# Side-chain swaps in a minibinder against a cyclase family protein

The target, a cyclase family protein or one domain of it: MKYDLTIQVDMCLMEQWLSTQENRHLATGHVGTHLDTYEKSVIPLDYITCPGILWDISNIAENREIALSDIEDLNIPENAFLLIRTGRSEREKYGTVDYFREHPQLSNELIQWLSNKPLRFLGIDCSGIRRGKEHEPADRLLEKHGIFVIENLSGLNQLLDADVFQVYTLWFDDPVATGLRCKVVADIGEK

The starting minibinder, of 65 residues: MKKTVEETVKEAKEAFEDMDEDQILEFALANNSNDPSFADALRKGATKEELEKAIIDHLKKVLSN

Below, a letter with a number, such as Y94, always denotes a target residue, while binder residues are given by position. The binder's second helix lies across a site formed by H30, V31, Y38 and the stretch from Y94 to F100. Its first helix meets R101 and R131, and its third lies near W17.

All structures and changes in binding described here are computed, not measured. Each candidate derives from the best design so far, called the parent.

## E to H at position 26, F to I at position 27

In the second helix, the glutamate lies against H30 and F100 and hydrogen-bonds to Y94 and N152, while the phenylalanine covers T96, V97 and F100. Replacing both is predicted to be damaging. No reliable bound structure emerges, so the cause cannot be traced.

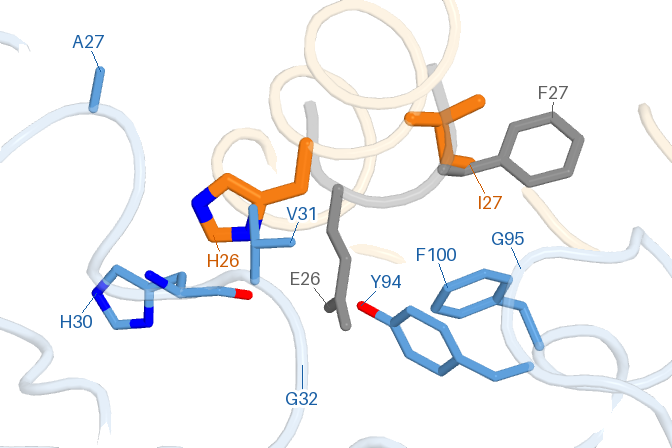
E to H at position 26 and F to I at position 27 on the parent's pose near H30, Y94 and F100, with old side chains gray, new ones orange and target residues blue. The close-ups each come from a single predicted structure, whose polar contacts are dashed; the text goes by what most predictions agree on, which may be fewer bonds.

## D to L at position 18, L to I at position 59

The first-helix aspartate meets R131 and the backbones of E102 and G132; the fourth-helix leucine only grazes V97. These swaps are predicted to be damaging. Leucine may suit the polar patch poorly, but the modelled placement is too uncertain to tell.

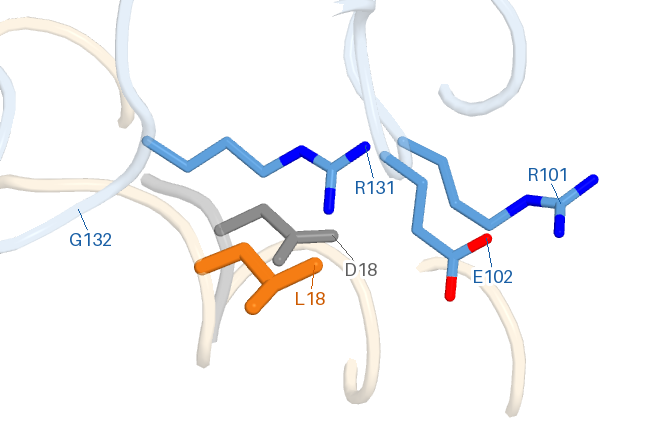
D to L at position 18, near E102, R131 and G132.

## E to P at position 26, L to I at position 29

The glutamate bonds to Y94 and N152, and the leucine, one turn along, touches W17 and V31. The pair is predicted to be tolerated, without displacing the parent. Proline meets V31, and isoleucine M14 and W17. Nonpolar contact may offset the lost hydrogen bonds.

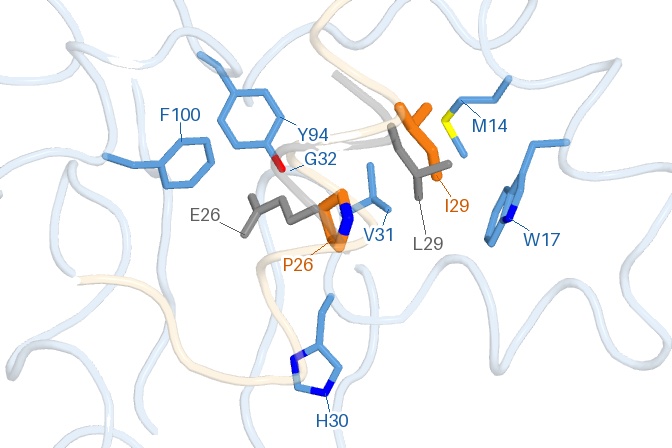
E to P at position 26 and L to I at position 29, near M14, W17 and V31.

## L to W at position 25, R to Q at position 43

The second-helix leucine rests on W17, and the third-helix arginine on T20. This combination is predicted to be advantageous, and both swaps are carried forward. Glutamine now meets W17, which position 29 leaves, while tryptophan finds no consistent partner. These contacts do not readily explain the gain.

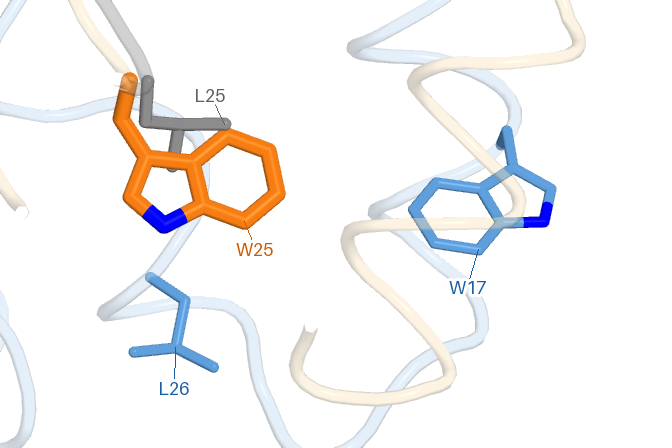
L to W at position 25, near W17 and L26.

## D to N at position 22, F to Y at position 27, A to I at position 30

Along the second helix, aspartate contacts H30 and Y38, phenylalanine V97 and F100, and alanine Y94. Predicted to be tolerated, the swaps leave the parent in place. Each new residue keeps those partners and isoleucine adds G95, so the fit probably changes little.

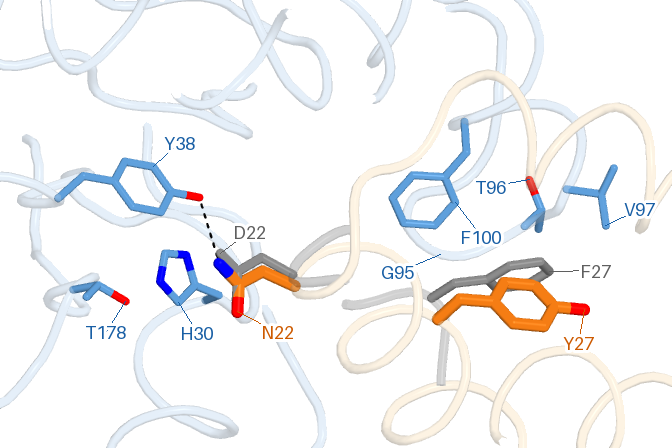
F to Y at position 27 and D to N at position 22, near Y38, V97 and F100.

## A to I at position 30, S to P at position 33, A to L at position 39

Position 30 rests on Y94, the loop serine brushes V9 and D10, and position 39, in the third helix, scarcely reaches M14. The set is predicted to be tolerated and is not kept. Isoleucine adds G95, proline meets L13 and M14, and leucine meets Q16 and W17. Extra contact alone is apparently insufficient.

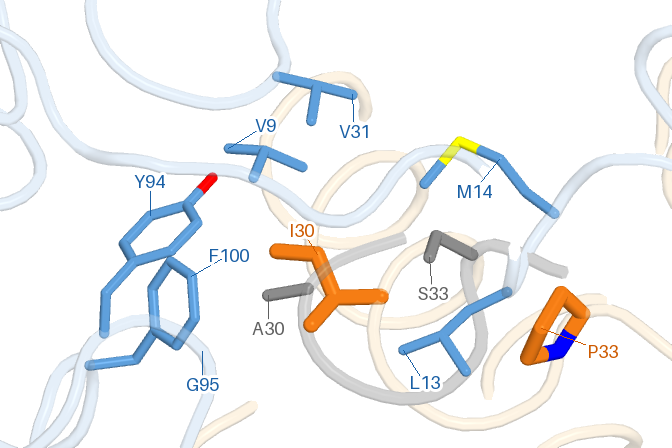
A to I at position 30 and S to P at position 33, near L13, M14 and Y94.

## D to H at position 22, E to D at position 26, A to L at position 39

The parent's aspartate hydrogen-bonds to Y38, its glutamate bonds to Y94 and N152, and its alanine skims M14. Together the swaps are predicted to be strongly advantageous, and this candidate becomes the parent.

Histidine lies against H30 and Y38. The shorter acid at position 26 keeps both hydrogen bonds, despite nearby E151, and its backbone bonds to that of H30. Leucine covers L13, M14 and W17. Elsewhere, positions 23, 25 and 34 gain contacts with G132, L26 and D10, respectively. A shorter side chain may let the helix settle closer, although no swap is isolated.

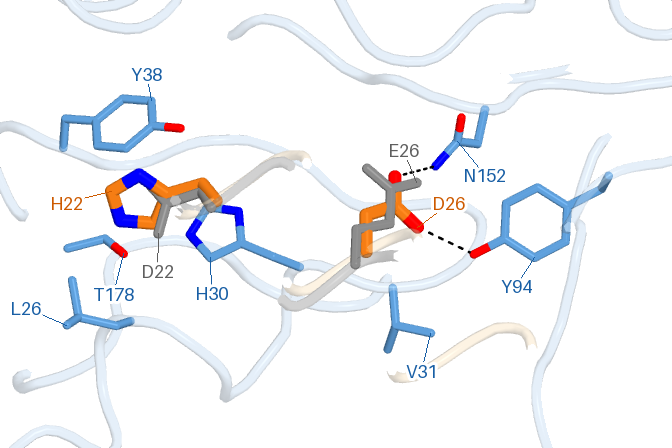
E to D at position 26 and D to H at position 22, near H30, Y38, Y94 and N152.

## D to E at position 26, N to Q at position 34, Q to L at position 43

The aspartate bonds to H30, Y94 and N152, the loop asparagine bonds to D10 and L13, and the glutamine touches W17. The changes are predicted to be severely damaging. Position 26 loses its H30 backbone bond and position 34 merely touches L13, although leucine reaches W17 and L18. Longer polar side chains plausibly spoil a close fit.

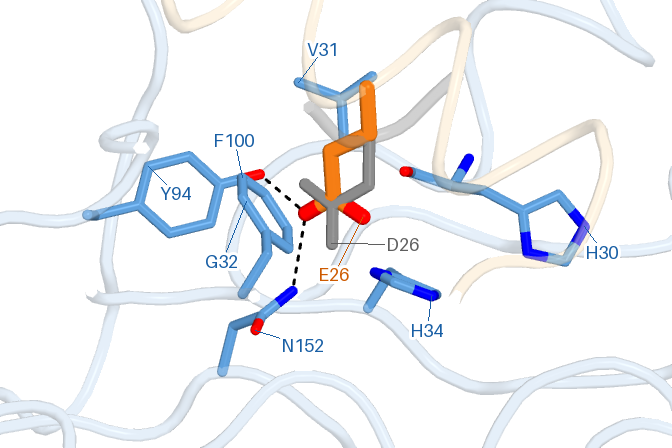
D to E at position 26, near H30, Y94 and N152.

## H to N at position 22, L to F at position 29

Histidine sits against H30 and Y38, and leucine among M11, M14 and V31. Exchanging them is predicted to be highly damaging. Asparagine hydrogen-bonds to both ring residues and phenylalanine adds A27, but position 23 loses its G132 bond and position 25 leaves L26. Added bulk, or loss of the histidine ring, may shift the helix.

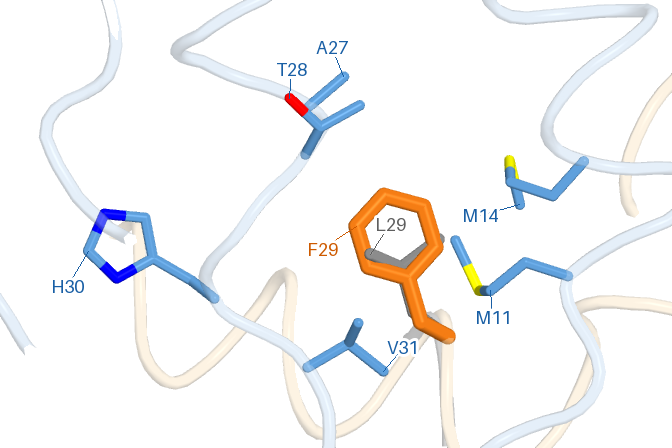
L to F at position 29, near M11, M14, A27 and V31.

## M to F at position 19, Q to E at position 23

The loop methionine touches F100; the second-helix glutamine meets H135 and bonds to H103 and the S127 and G132 backbones. This pair is predicted to be strongly damaging. Phenylalanine retains F100, but glutamate keeps only H103 and S127, and position 18 loses its salt bridge to R131. Glutamate's inability to donate hydrogen bonds may contribute.

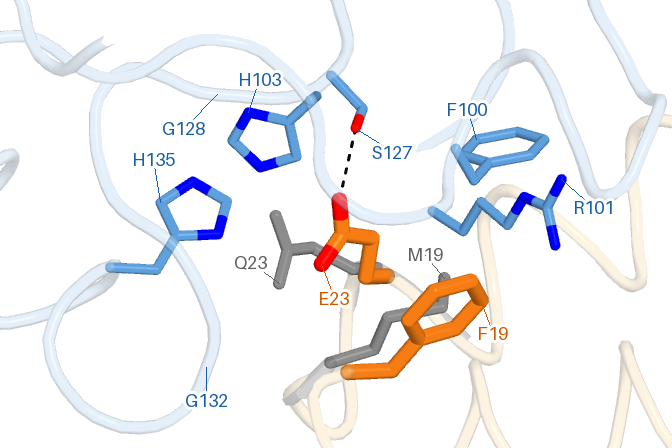
Q to E at position 23 and M to F at position 19, near F100, H103 and S127.

## H to N at position 22, D to E at position 26, L to F at position 29

These residues line the second helix, meeting H30 and Y38, then H30, Y94 and N152, then M11, M14 and V31. Swapping all three is predicted to be severely damaging. Asparagine bonds to H30 and Y38, glutamate lacks the H30 backbone bond, and phenylalanine trades M11 for W17. The larger residues may unseat the helix.

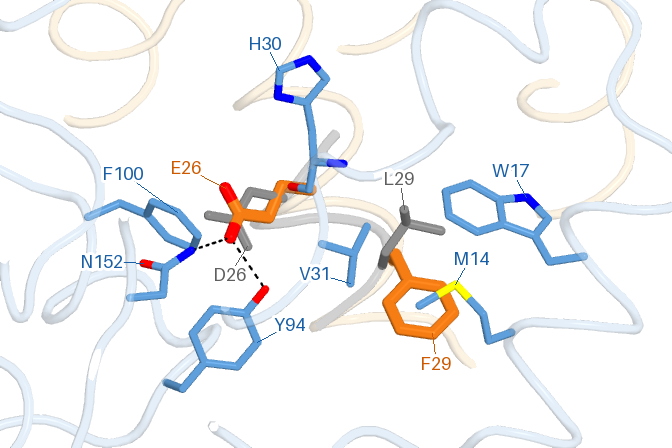
D to E at position 26 and L to F at position 29, near W17, H30 and Y94.

## H to N at position 22, D to E at position 26, N to Q at position 31

Histidine and aspartate both contact H30, while the asparagine farther along the helix bonds to the G95 backbone. The result is predicted to be damaging. Glutamine preserves that bond and position 22 bonds to Y38, but the H30 backbone bond again disappears, suggesting a looser fit.

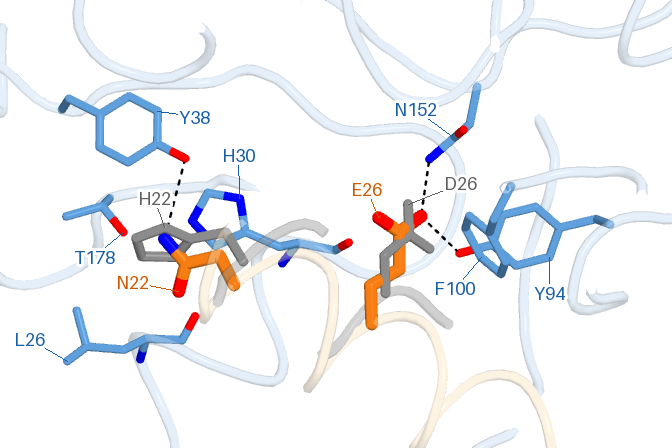
D to E at position 26 and H to N at position 22, near H30, Y38 and Y94.

## S to P at position 33, D to N at position 40

In this parent the serine bonds to the D10 backbone, and the third-helix aspartate has no regular partner. The swaps are predicted to be damaging. Proline touches V9 instead, and asparagine only brushes W17. Proline's earlier tolerance may reflect a parent that had no such bond to lose.

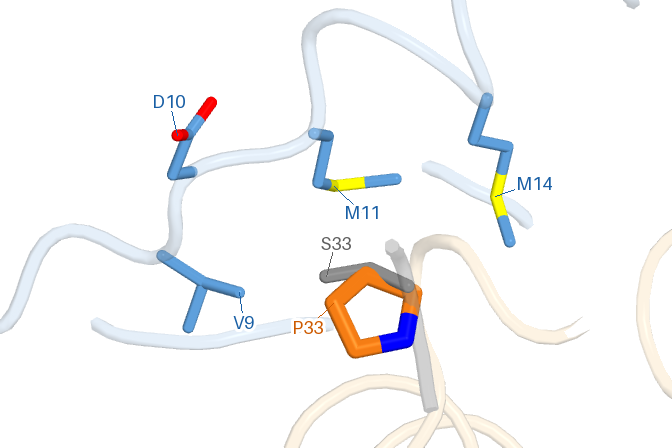
S to P at position 33, near V9 and D10.

## D to S at position 20, N to Y at position 31, A to L at position 46

The loop aspartate touches G132 and bonds to H135, the asparagine bonds to G95, and the alanine, in another loop, makes no lasting contact. Their replacement is predicted to be very damaging. Serine still touches H135, tyrosine hardly reaches G95, and leucine remains unengaged. The lost hydrogen bonds are a likely cause.

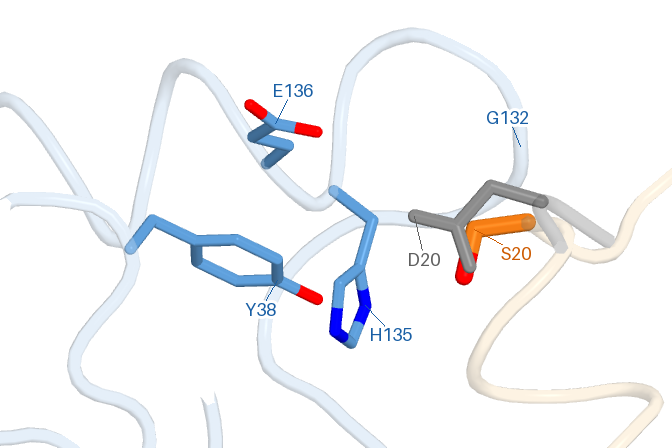
D to S at position 20, near G132 and H135.

## A to T at position 12, M to E at position 19, D to E at position 26

The first-helix alanine touches V97, while methionine and aspartate both adjoin F100. These swaps are predicted to be severely damaging, and no dependable complex is obtained. A new charge beside F100 and a longer acid at position 26 are possible causes.

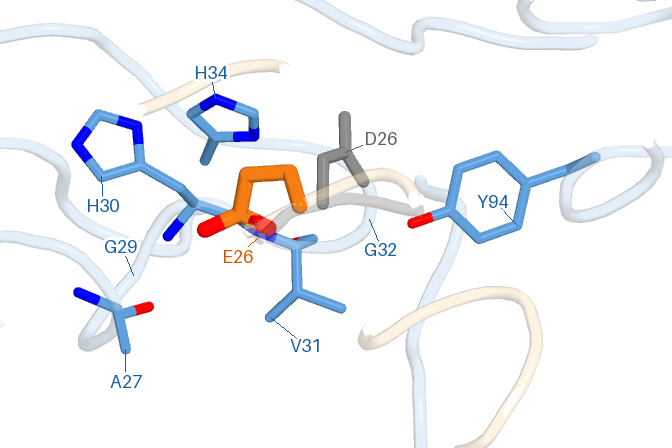
D to E at position 26 on the parent's pose, near H30, V31 and Y94.

## S to A at position 33, N to M at position 34, L to V at position 42

Both loop residues hydrogen-bond to D10, and the third-helix leucine lies on M14 and W17. Changing them is predicted to be highly damaging. The new contacts are uncertain, though removing polar groups and shortening the leucine could each loosen this flank.

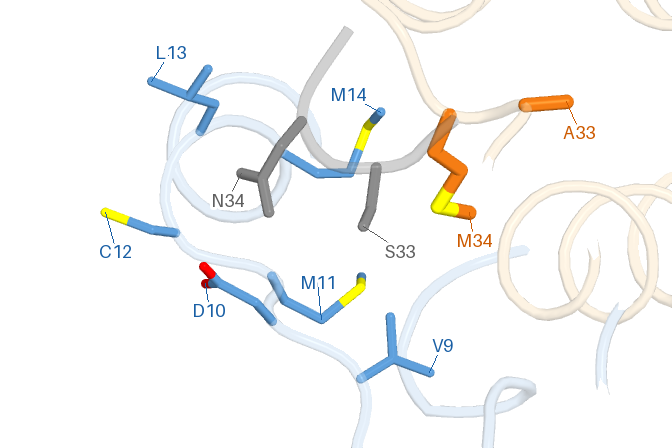
N to M at position 34 and S to A at position 33 on the parent's pose, near D10 and L13.

## The resulting design and the target's preferences

The best design overall: MKKTVEETVKEAKEAFEDMDEHQIWDFALANNSNDPSFLDALQKGATKEELEKAIIDHLKKVLSN

It carries D to H at position 22, L to W at position 25, E to D at position 26, A to L at position 39 and R to Q at position 43. It is predicted to bind far better than the starting design, through a confidently modelled interface.

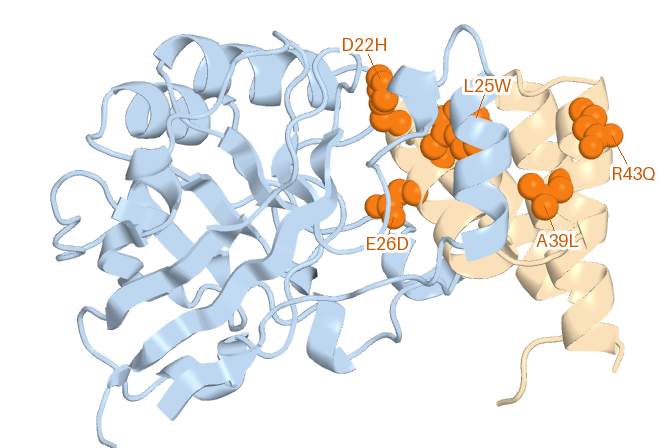
The final complex, with the target pale blue, the binder pale orange and side chains that differ from the start as orange spheres.

Because the swaps come in groups, preferences at single positions remain inferences. In the second helix, the predictions favor histidine at position 22 against H30 and Y38, glutamine at 23 for H103, S127 and G132, and a short acid at 26 for Y94 and N152. Around this polar center they favor nonpolar contact: methionine at 19 and an aromatic ring at 27 on F100, tryptophan at 25 on L26 and A27, and leucines at 29, 39 and 42 around M14.

At the edges, they favor small hydrogen-bonding residues: aspartate at 18 and 20 toward R131 and H135, asparagine at 31 toward G95, and serine and asparagine at 33 and 34 toward D10. Once this arrangement is in place, they disfavor combinations that lengthen positions 26 or 34, enlarge 29, put an acid at 19 or 23, or strip the loops of their hydrogen bonds.